The binder covers a mixed surface on the bacterial large ribosomal subunit protein uL23. It takes in a short helix at the start of the chain, the strand that follows, the end of a second helix and the C-terminal tail. Several phenylalanines give this surface a nonpolar character, with charged side chains among them.

Target sequence: MHVFQVLKRPIITEKSTLLQEQNKYVFEILPRANKTQVREAVERAFDVNVTNVNIVMNAGENRRLRNGRWLRTSATKKAIVTVASGQTIQLFEGA

Starting design, a 92-residue helical minibinder: SLEEAMYRVYRLLEHLLRTGDGRELRRLVERIIRAGDIETIKVALFILVVVFRIYRREARERGDTSEVSRRILRELAELIRRLREKLEELQQ

In silico complex, binder last:
């Protein structure tokens, strides 16, 4: 179960879609997850070889609301996972 | 919120894996489908697919042929199918 919780969701944007052309996939991950846990989760879930994991921290932002108040948004942690040449991850496919 | 839905999915999924009882998870998935929020459906689908694939792989590695494990896999596969079908519907 612990490895199941490492990957929260895939990040699908124009940037992340372009990264997939370079065998790179972006996931939001648990704040406490480290590179080793991310590698293991991806390799076991998708049967791929991970060659690199890059951890990216996005700090929360202060945003001004329309009523003049400030809101602190939540920090997020992402991983950019590179898979071996010739392999792909098919998001949302399975079973 | 999305974070609350993710927490509920993980908690009920853990219950299914521990006990073999997927009724609460099925009810939650049905509510997610009925609500029709694409982002929540995608996240639930992703979580269930990841768990399904890892559980299946681990069961194979340990030689687990029990009826409980087969039932868990069938329940997960059915919930995944329903989420995928709804997602395809909403993206048409």

At the outset, binder helix 3 runs across the site, with F46 near the target's P10 and F27, and I54 against the target's V3, F4, R44 and A45. Helix 1 meets the target's N-terminal stretch, and helix 4 reaches its tail. All structures and outcomes here are computer predictions, not measurements of binding. Each candidate is made from, and compared with, the parent, meaning the best design so far.

## Candidate 1: Y10D

Y10D, in helix 1, makes the design more likely to bind, by the model. The tyrosine hydrogen-bonds to the backbone of target L7, whereas the aspartate has no lasting partner, so the contacts do not explain the gain. A small acid may simply suit the neighborhood of target K8 better than a bulky ring. This candidate becomes the parent.

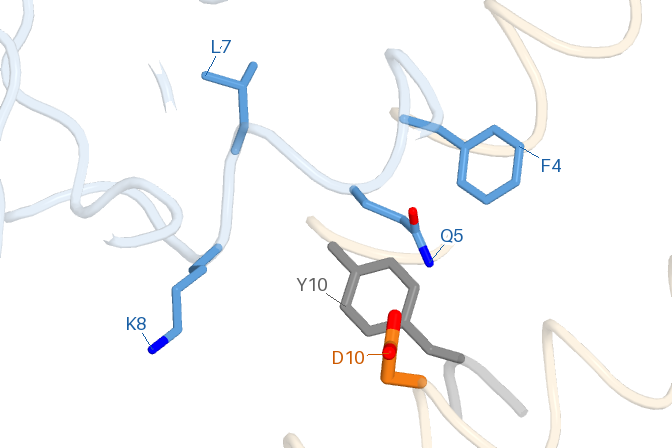
Y10D near target F4, Q5, L7 and K8, with the old side chain in gray, the new one in orange and target residues in blue. Throughout, dashed lines are the polar contacts of just the one model drawn; a bond that most other predictions lack is treated as absent in the text.

## Candidate 2: M6F

With M6F, also in helix 1, predicted binding becomes less likely. Methionine lies along target K8 and R9; phenylalanine keeps K8 but trades R9 for L30. Binder E3 also ends up near the like-charged target E28, and binder F52 loses target G94. A rigid ring may follow these long basic side chains less well than flexible methionine. M6 stays.

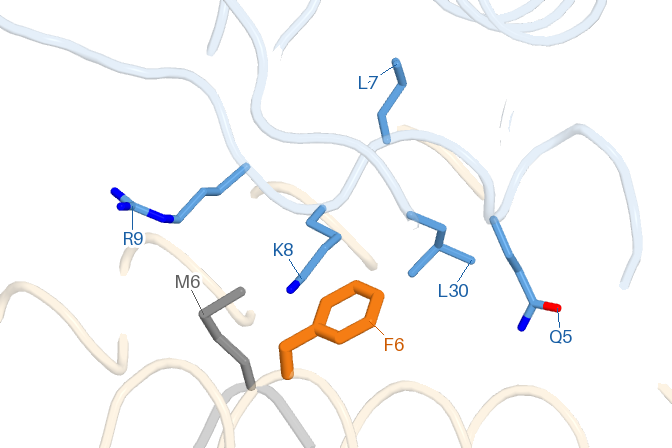
M6F with target K8, R9 and L30.

## Candidate 3: F46T/I54V

The model rates F46T/I54V far less likely to bind. It cannot place the binder with confidence, so there are no new contacts to read. In the parent, binder F46 sits among target L7, K8, R9, P10, F27 and F92, while I54 covers target V3, F4, R44 and A45. Both mutations remove nonpolar bulk from helix 3, and this candidate alone cannot separate them. The pair is discarded.

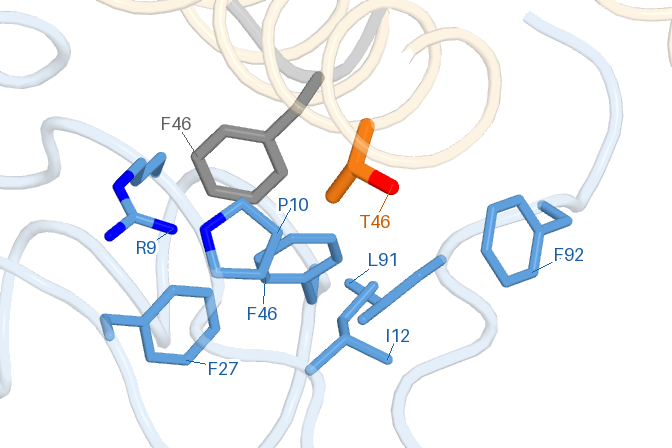
F46T with target R9, P10, F27 and F92.

## Candidate 4: I54V

I54V alone leaves the design about as likely to bind, by the model. Valine is one carbon smaller but still reaches target V3, F4, R44 and A45. That points to F46T as the main trouble in the previous candidate, probably because threonine cannot fill the space of an aromatic ring. The parent keeps I54.

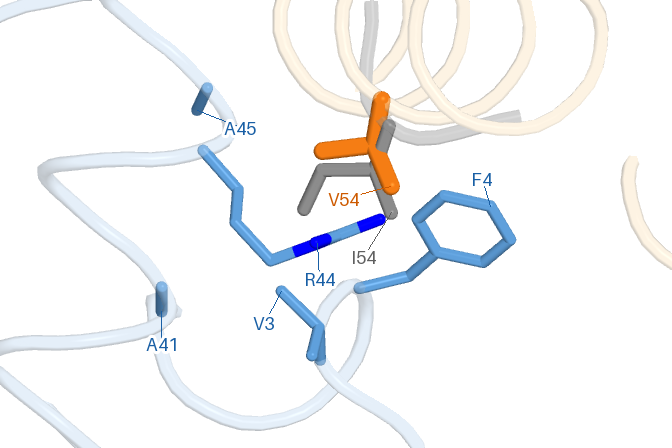
I54V with target V3, F4, R44 and A45.

## Candidate 5: F46W/R84H

Binding is predicted to be far less likely for F46W/R84H. Again no reliable complex emerges. Tryptophan may be too large for the site that binder F46 occupies, while histidine may be too short to replace the hydrogen bond from R84, in helix 4, to the backbone of target F92. Either could contribute, and neither is kept.

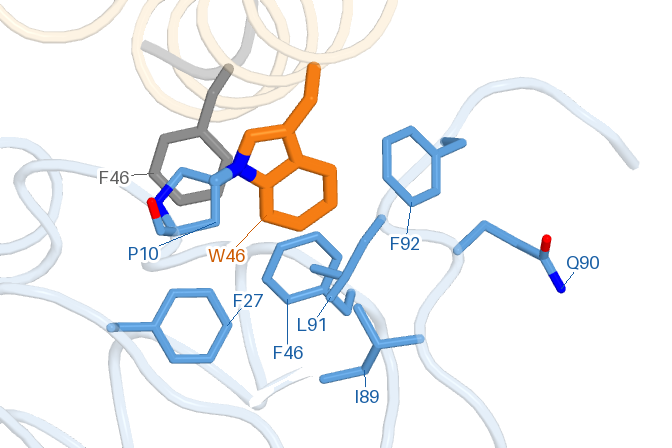
F46W with target P10, F27, L91 and F92.

## Candidate 6: V49L/K86R

V49L/K86R is more likely to bind than its parent, according to the model. In helix 3, V49 touches only target E93, but the longer leucine extends along F92, E93 and G94. Position 86, in helix 4, has no persistent target contact with either residue.

The gain comes although binder F46 loses target F92, binder F52 loses target G94, and binder R53 loses its salt bridge to target D47. Fuller coverage of the tail is a plausible reason, though leucine is not tested alone. Both mutations carry forward.

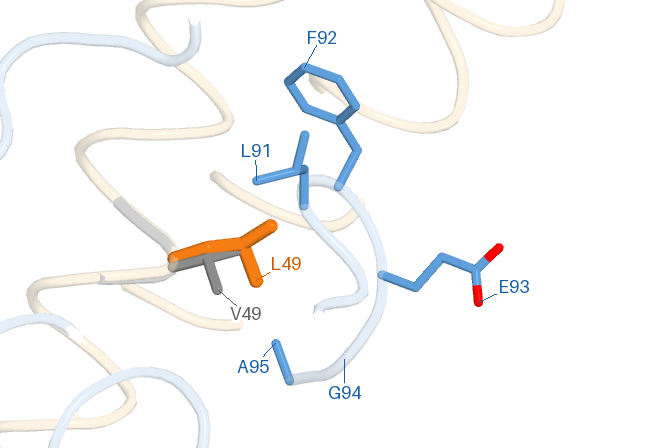
V49L with target F92, E93 and G94.

## Candidate 7: M6L/E39K

M6L/E39K leaves the design far less likely to bind in the model. Leucine only grazes target K8, where methionine lay against both K8 and R9. In helix 3, E39 forms a salt bridge with target R9, and lysine removes it while bringing a positive charge to a basic patch. Binder L49 also loses target E93. The weakened hold around R9 probably matters, but the loss cannot be assigned to one mutation. The parent stands.

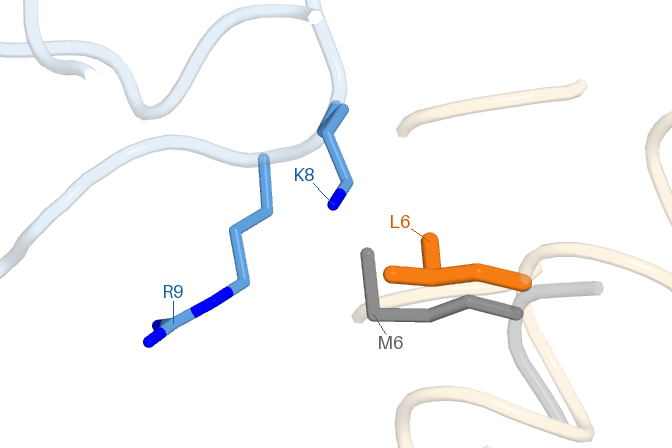
M6L with target K8 and R9.

## Candidate 8: R53K/R84H

By the model, R53K/R84H lowers the likelihood of binding. Lysine at binder position 53 still touches target A45 but loses the hydrogen bond to its backbone. H84 merely brushes target F92, giving up arginine's bonds to the F92 and G94 backbone. Binder F46 regains target F92, yet the pair is dropped.

Arginine's long reach and multiple hydrogen-bond donors may be what these sites need. Since a complex is still modelled with R84H, F46W looks like the larger problem in candidate 5, although the parents differ.

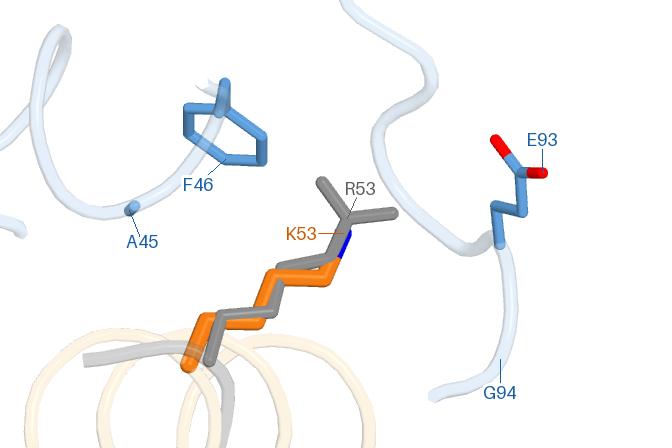
R53K with target A45 and F46.

## Candidate 9: V43W/E58W

Two tryptophans in helix 3, V43W/E58W, give a design that the model finds less likely to bind. W43 keeps valine's contact with target R9 and adds a hydrogen bond to the target K8 backbone. W58 reaches target F4, whereas glutamate only skimmed target R44. However, binder F46 loses the target's own F46, and binder V51 loses target F4. The large rings may gain their contacts by unsettling existing ones. Neither is retained.

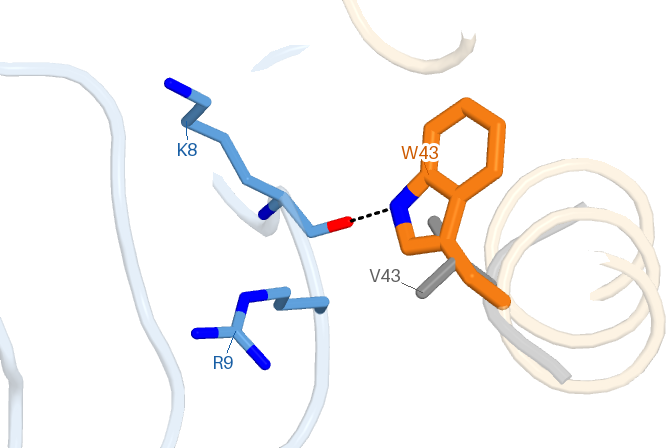
V43W with target K8 and R9.

## Candidate 10: R84D

The single mutation R84D makes predicted binding far less likely. Arginine hydrogen-bonds to the backbone of target F92 and G94, while aspartate finds no stable contact. Binder V43, L49 and F52 also lose target R9, E93 and A95, respectively. Aspartate is short, cannot donate to backbone carbonyls and may be repelled by target E93. Together with the histidine results, this suggests that R84 helps hold the tail in place. It stays.

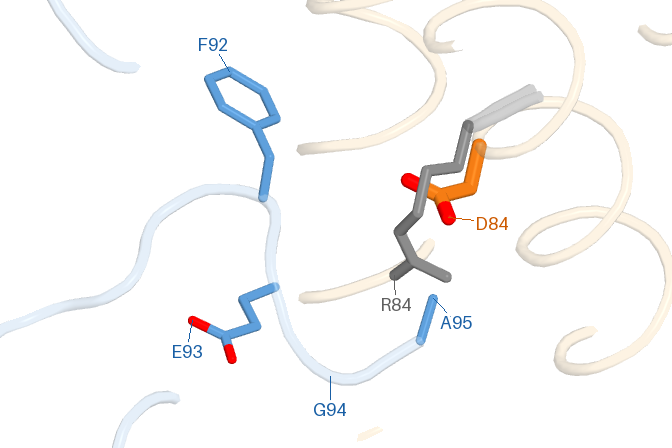
R84D with target F92, E93, G94 and A95.

## Candidate 11: L49K

For L49K, the model's verdict is far less likely to bind. Leucine lies along target F92, E93 and G94, but with lysine no dependable binding arrangement is found. Although the nearby E93 might seem to invite a positive charge, valine and leucine both fare much better. The position probably needs a nonpolar side chain because a charge is costly to bury. L49 remains.

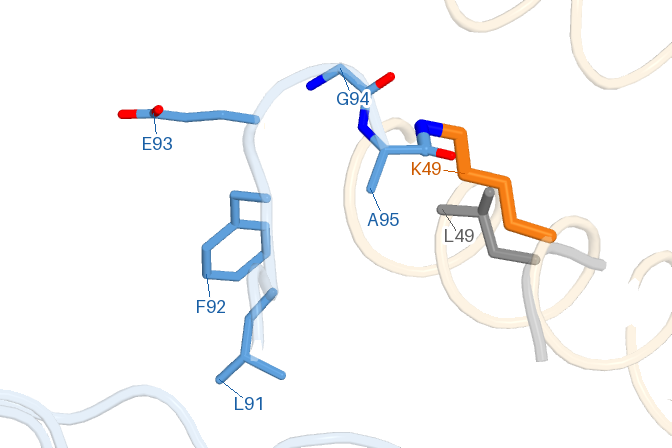
L49K with target F92, E93 and G94.

## Candidate 12: K42M/I47Q

K42M/I47Q, in helix 3, raises the modelled likelihood of binding. Methionine keeps lysine's contact with target F92 while removing a charge beside the ring. Glutamine hydrogen-bonds to the backbone of target K8, which isoleucine hardly reached. Each side chain seems better matched to its partner, though their shares of the gain are unknown. This is the new parent.

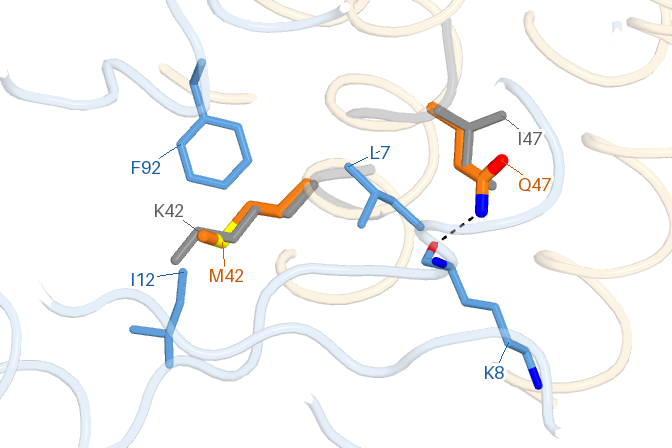
K42M/I47Q with target K8 and F92.

## Candidate 13: R57V

With R57V, the predicted chance of binding is essentially unchanged. R57, in helix 3, forms a salt bridge with target D47 but also lies against the like-charged target R44. Valine keeps only a faint touch on R44, so lost attraction and relieved repulsion may cancel. Elsewhere, binder E14 loses its hydrogen bond to target Q5, and binder F46 loses target L91. R57 is retained.

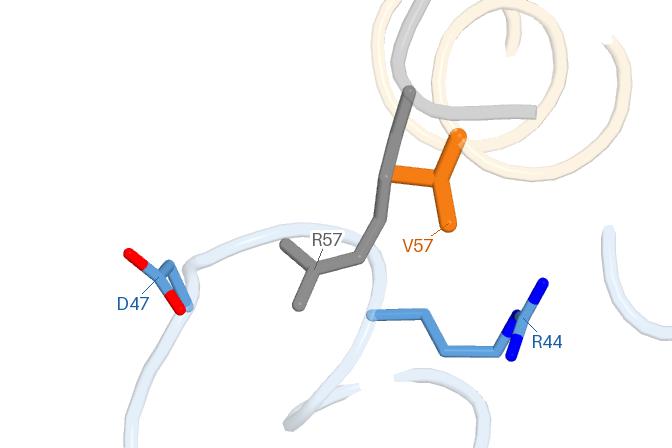
R57V with target R44 and D47.

## Candidate 14: V51G/F52Y

The helix 3 pair V51G/F52Y is more likely to bind, by the model. Glycine gives up most of valine's contact with target F4, and tyrosine rests against target A95 as phenylalanine did. The new contacts appear in binder helix 1: L13 meets target F4, and D10 touches and hydrogen-bonds to target Q5. Binder F46 loses target L91.

Removing valine may let helix 1 settle closer to the target, but neither mutation is tested separately. Both enter the parent.

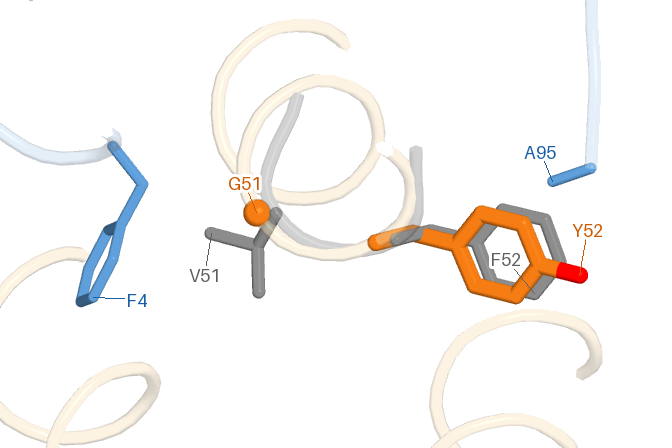
V51G/F52Y with target F4 and A95.

## Candidate 15: V43S/R57V

The model sees V43S/R57V as about as likely to bind as the parent. Serine has only a slight contact with target R9, and V57 again gives up the salt bridge to target D47 along with the repulsion from R44. Binder Q47 loses its bond to the target K8 backbone, and binder L49 loses target E93. These contacts appear dispensable here, but with no gain the parent is unchanged.

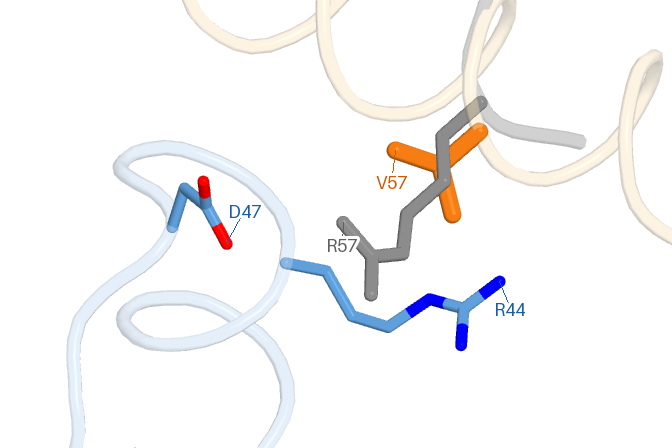
R57V with target R44 and D47.

## Candidate 16: E24P/L45A

E24P/L45A is predicted to be less likely to bind. Position 24, in helix 2, has no regular target contact before or after, though proline could disturb the helix. In helix 3, alanine loses leucine's contact with target F92. Binder L49 shifts from target G94 to A95, while binder R84 and Q47 lose their bonds to the target G94 and K8 backbones. Poorer packing around the tail is a plausible cause, but proline may contribute. Both are set aside.

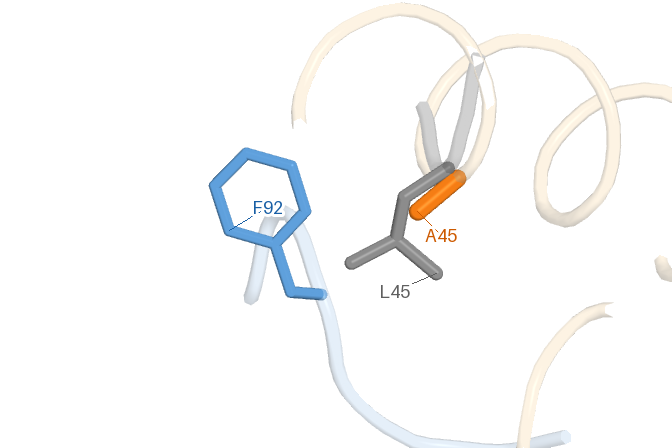
L45A with target F92.

## Candidate 17: I54L/R57E

Binding becomes less likely with I54L/R57E, by the model. Leucine keeps isoleucine's partners, target V3, F4, R44 and A45. Glutamate might be expected to pair with target R44, but it scarcely reaches it, and the salt bridge to target D47 is gone. Since R57V loses that bridge without a penalty, the cause may instead be an acid near D47 or leucine's different branching. The contacts do not settle which, and the parent stays.

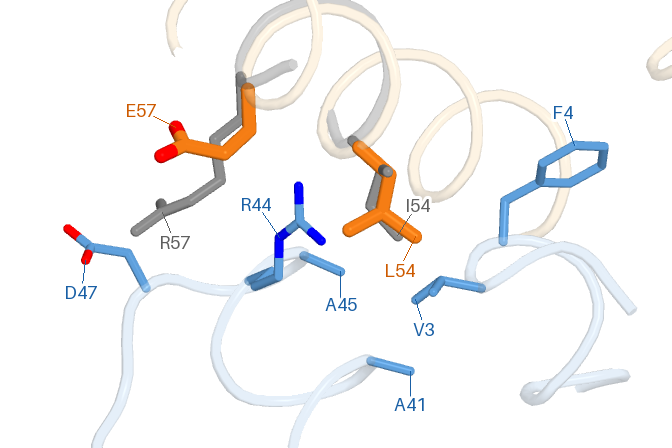
I54L/R57E with target V3, F4, R44, A45 and D47.

## Candidate 18: I80T

I80T, in helix 4, makes little difference to the predicted likelihood of binding. Threonine keeps only a trace of isoleucine's contact with target A95, and binder E3 comes near the like-charged target E28. This contact at the tip of the tail seems to matter little. I80 is kept.

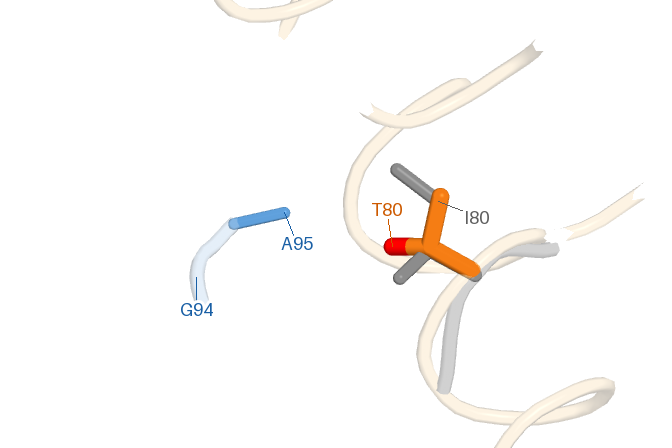
I80T with target G94 and A95.

## What the target asks of a binder

The best design is candidate 14, carrying Y10D/K42M/I47Q/V49L/V51G/F52Y/K86R. The model places it confidently and rates it far more likely to bind than the starting design.

Final sequence: SLEEAMYRVDRLLEHLLRTGDGRELRRLVERIIRAGDIETIMVALFQLLVGYRIYRREARERGDTSEVSRRILRELAELIRRLRERLEELQQ

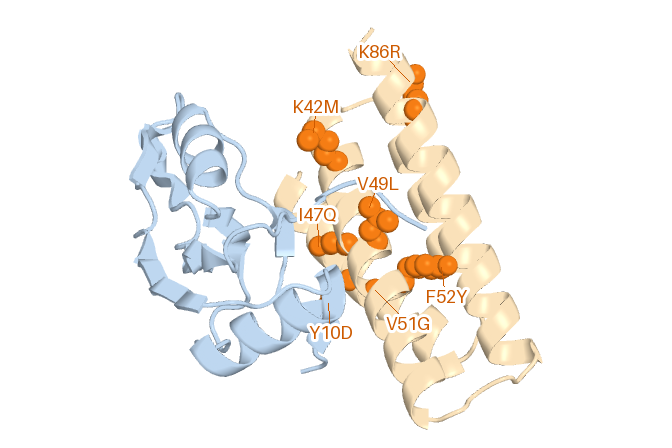
The final complex, with the target in pale blue, the binder in pale orange and side chains that differ from the start as orange spheres.

The predictions favor a nonpolar face on binder helix 3. Phenylalanine at 46 fits among target P10, F27, F46 and F92, and designs with threonine or tryptophan there fare badly. M42, L45 and L49 gather around target F92, with 49 needing an uncharged side chain. Isoleucine or valine serves at 54, against target V3, F4 and A45.

Around this core, the model prefers polar side chains that reach the target's backbone: R84 to F92 and G94, R53 to A45, and Q47 to K8. The target's basic K8 and R9 are best met by the binder's flexible M6 and acidic E39. Near target F4 and Q5, the favored combination has aspartate at binder position 10, glycine at 51 and tyrosine at 52. Binder positions 43, 57 and 80 tolerate smaller side chains.

The predictions argue most directly against lysine at binder position 49, aspartate at 84 and phenylalanine at 6. Paired mutations also suggest avoiding a positive charge at 39, a trimmed side chain at 45, and added bulk that gains contacts at the expense of the core.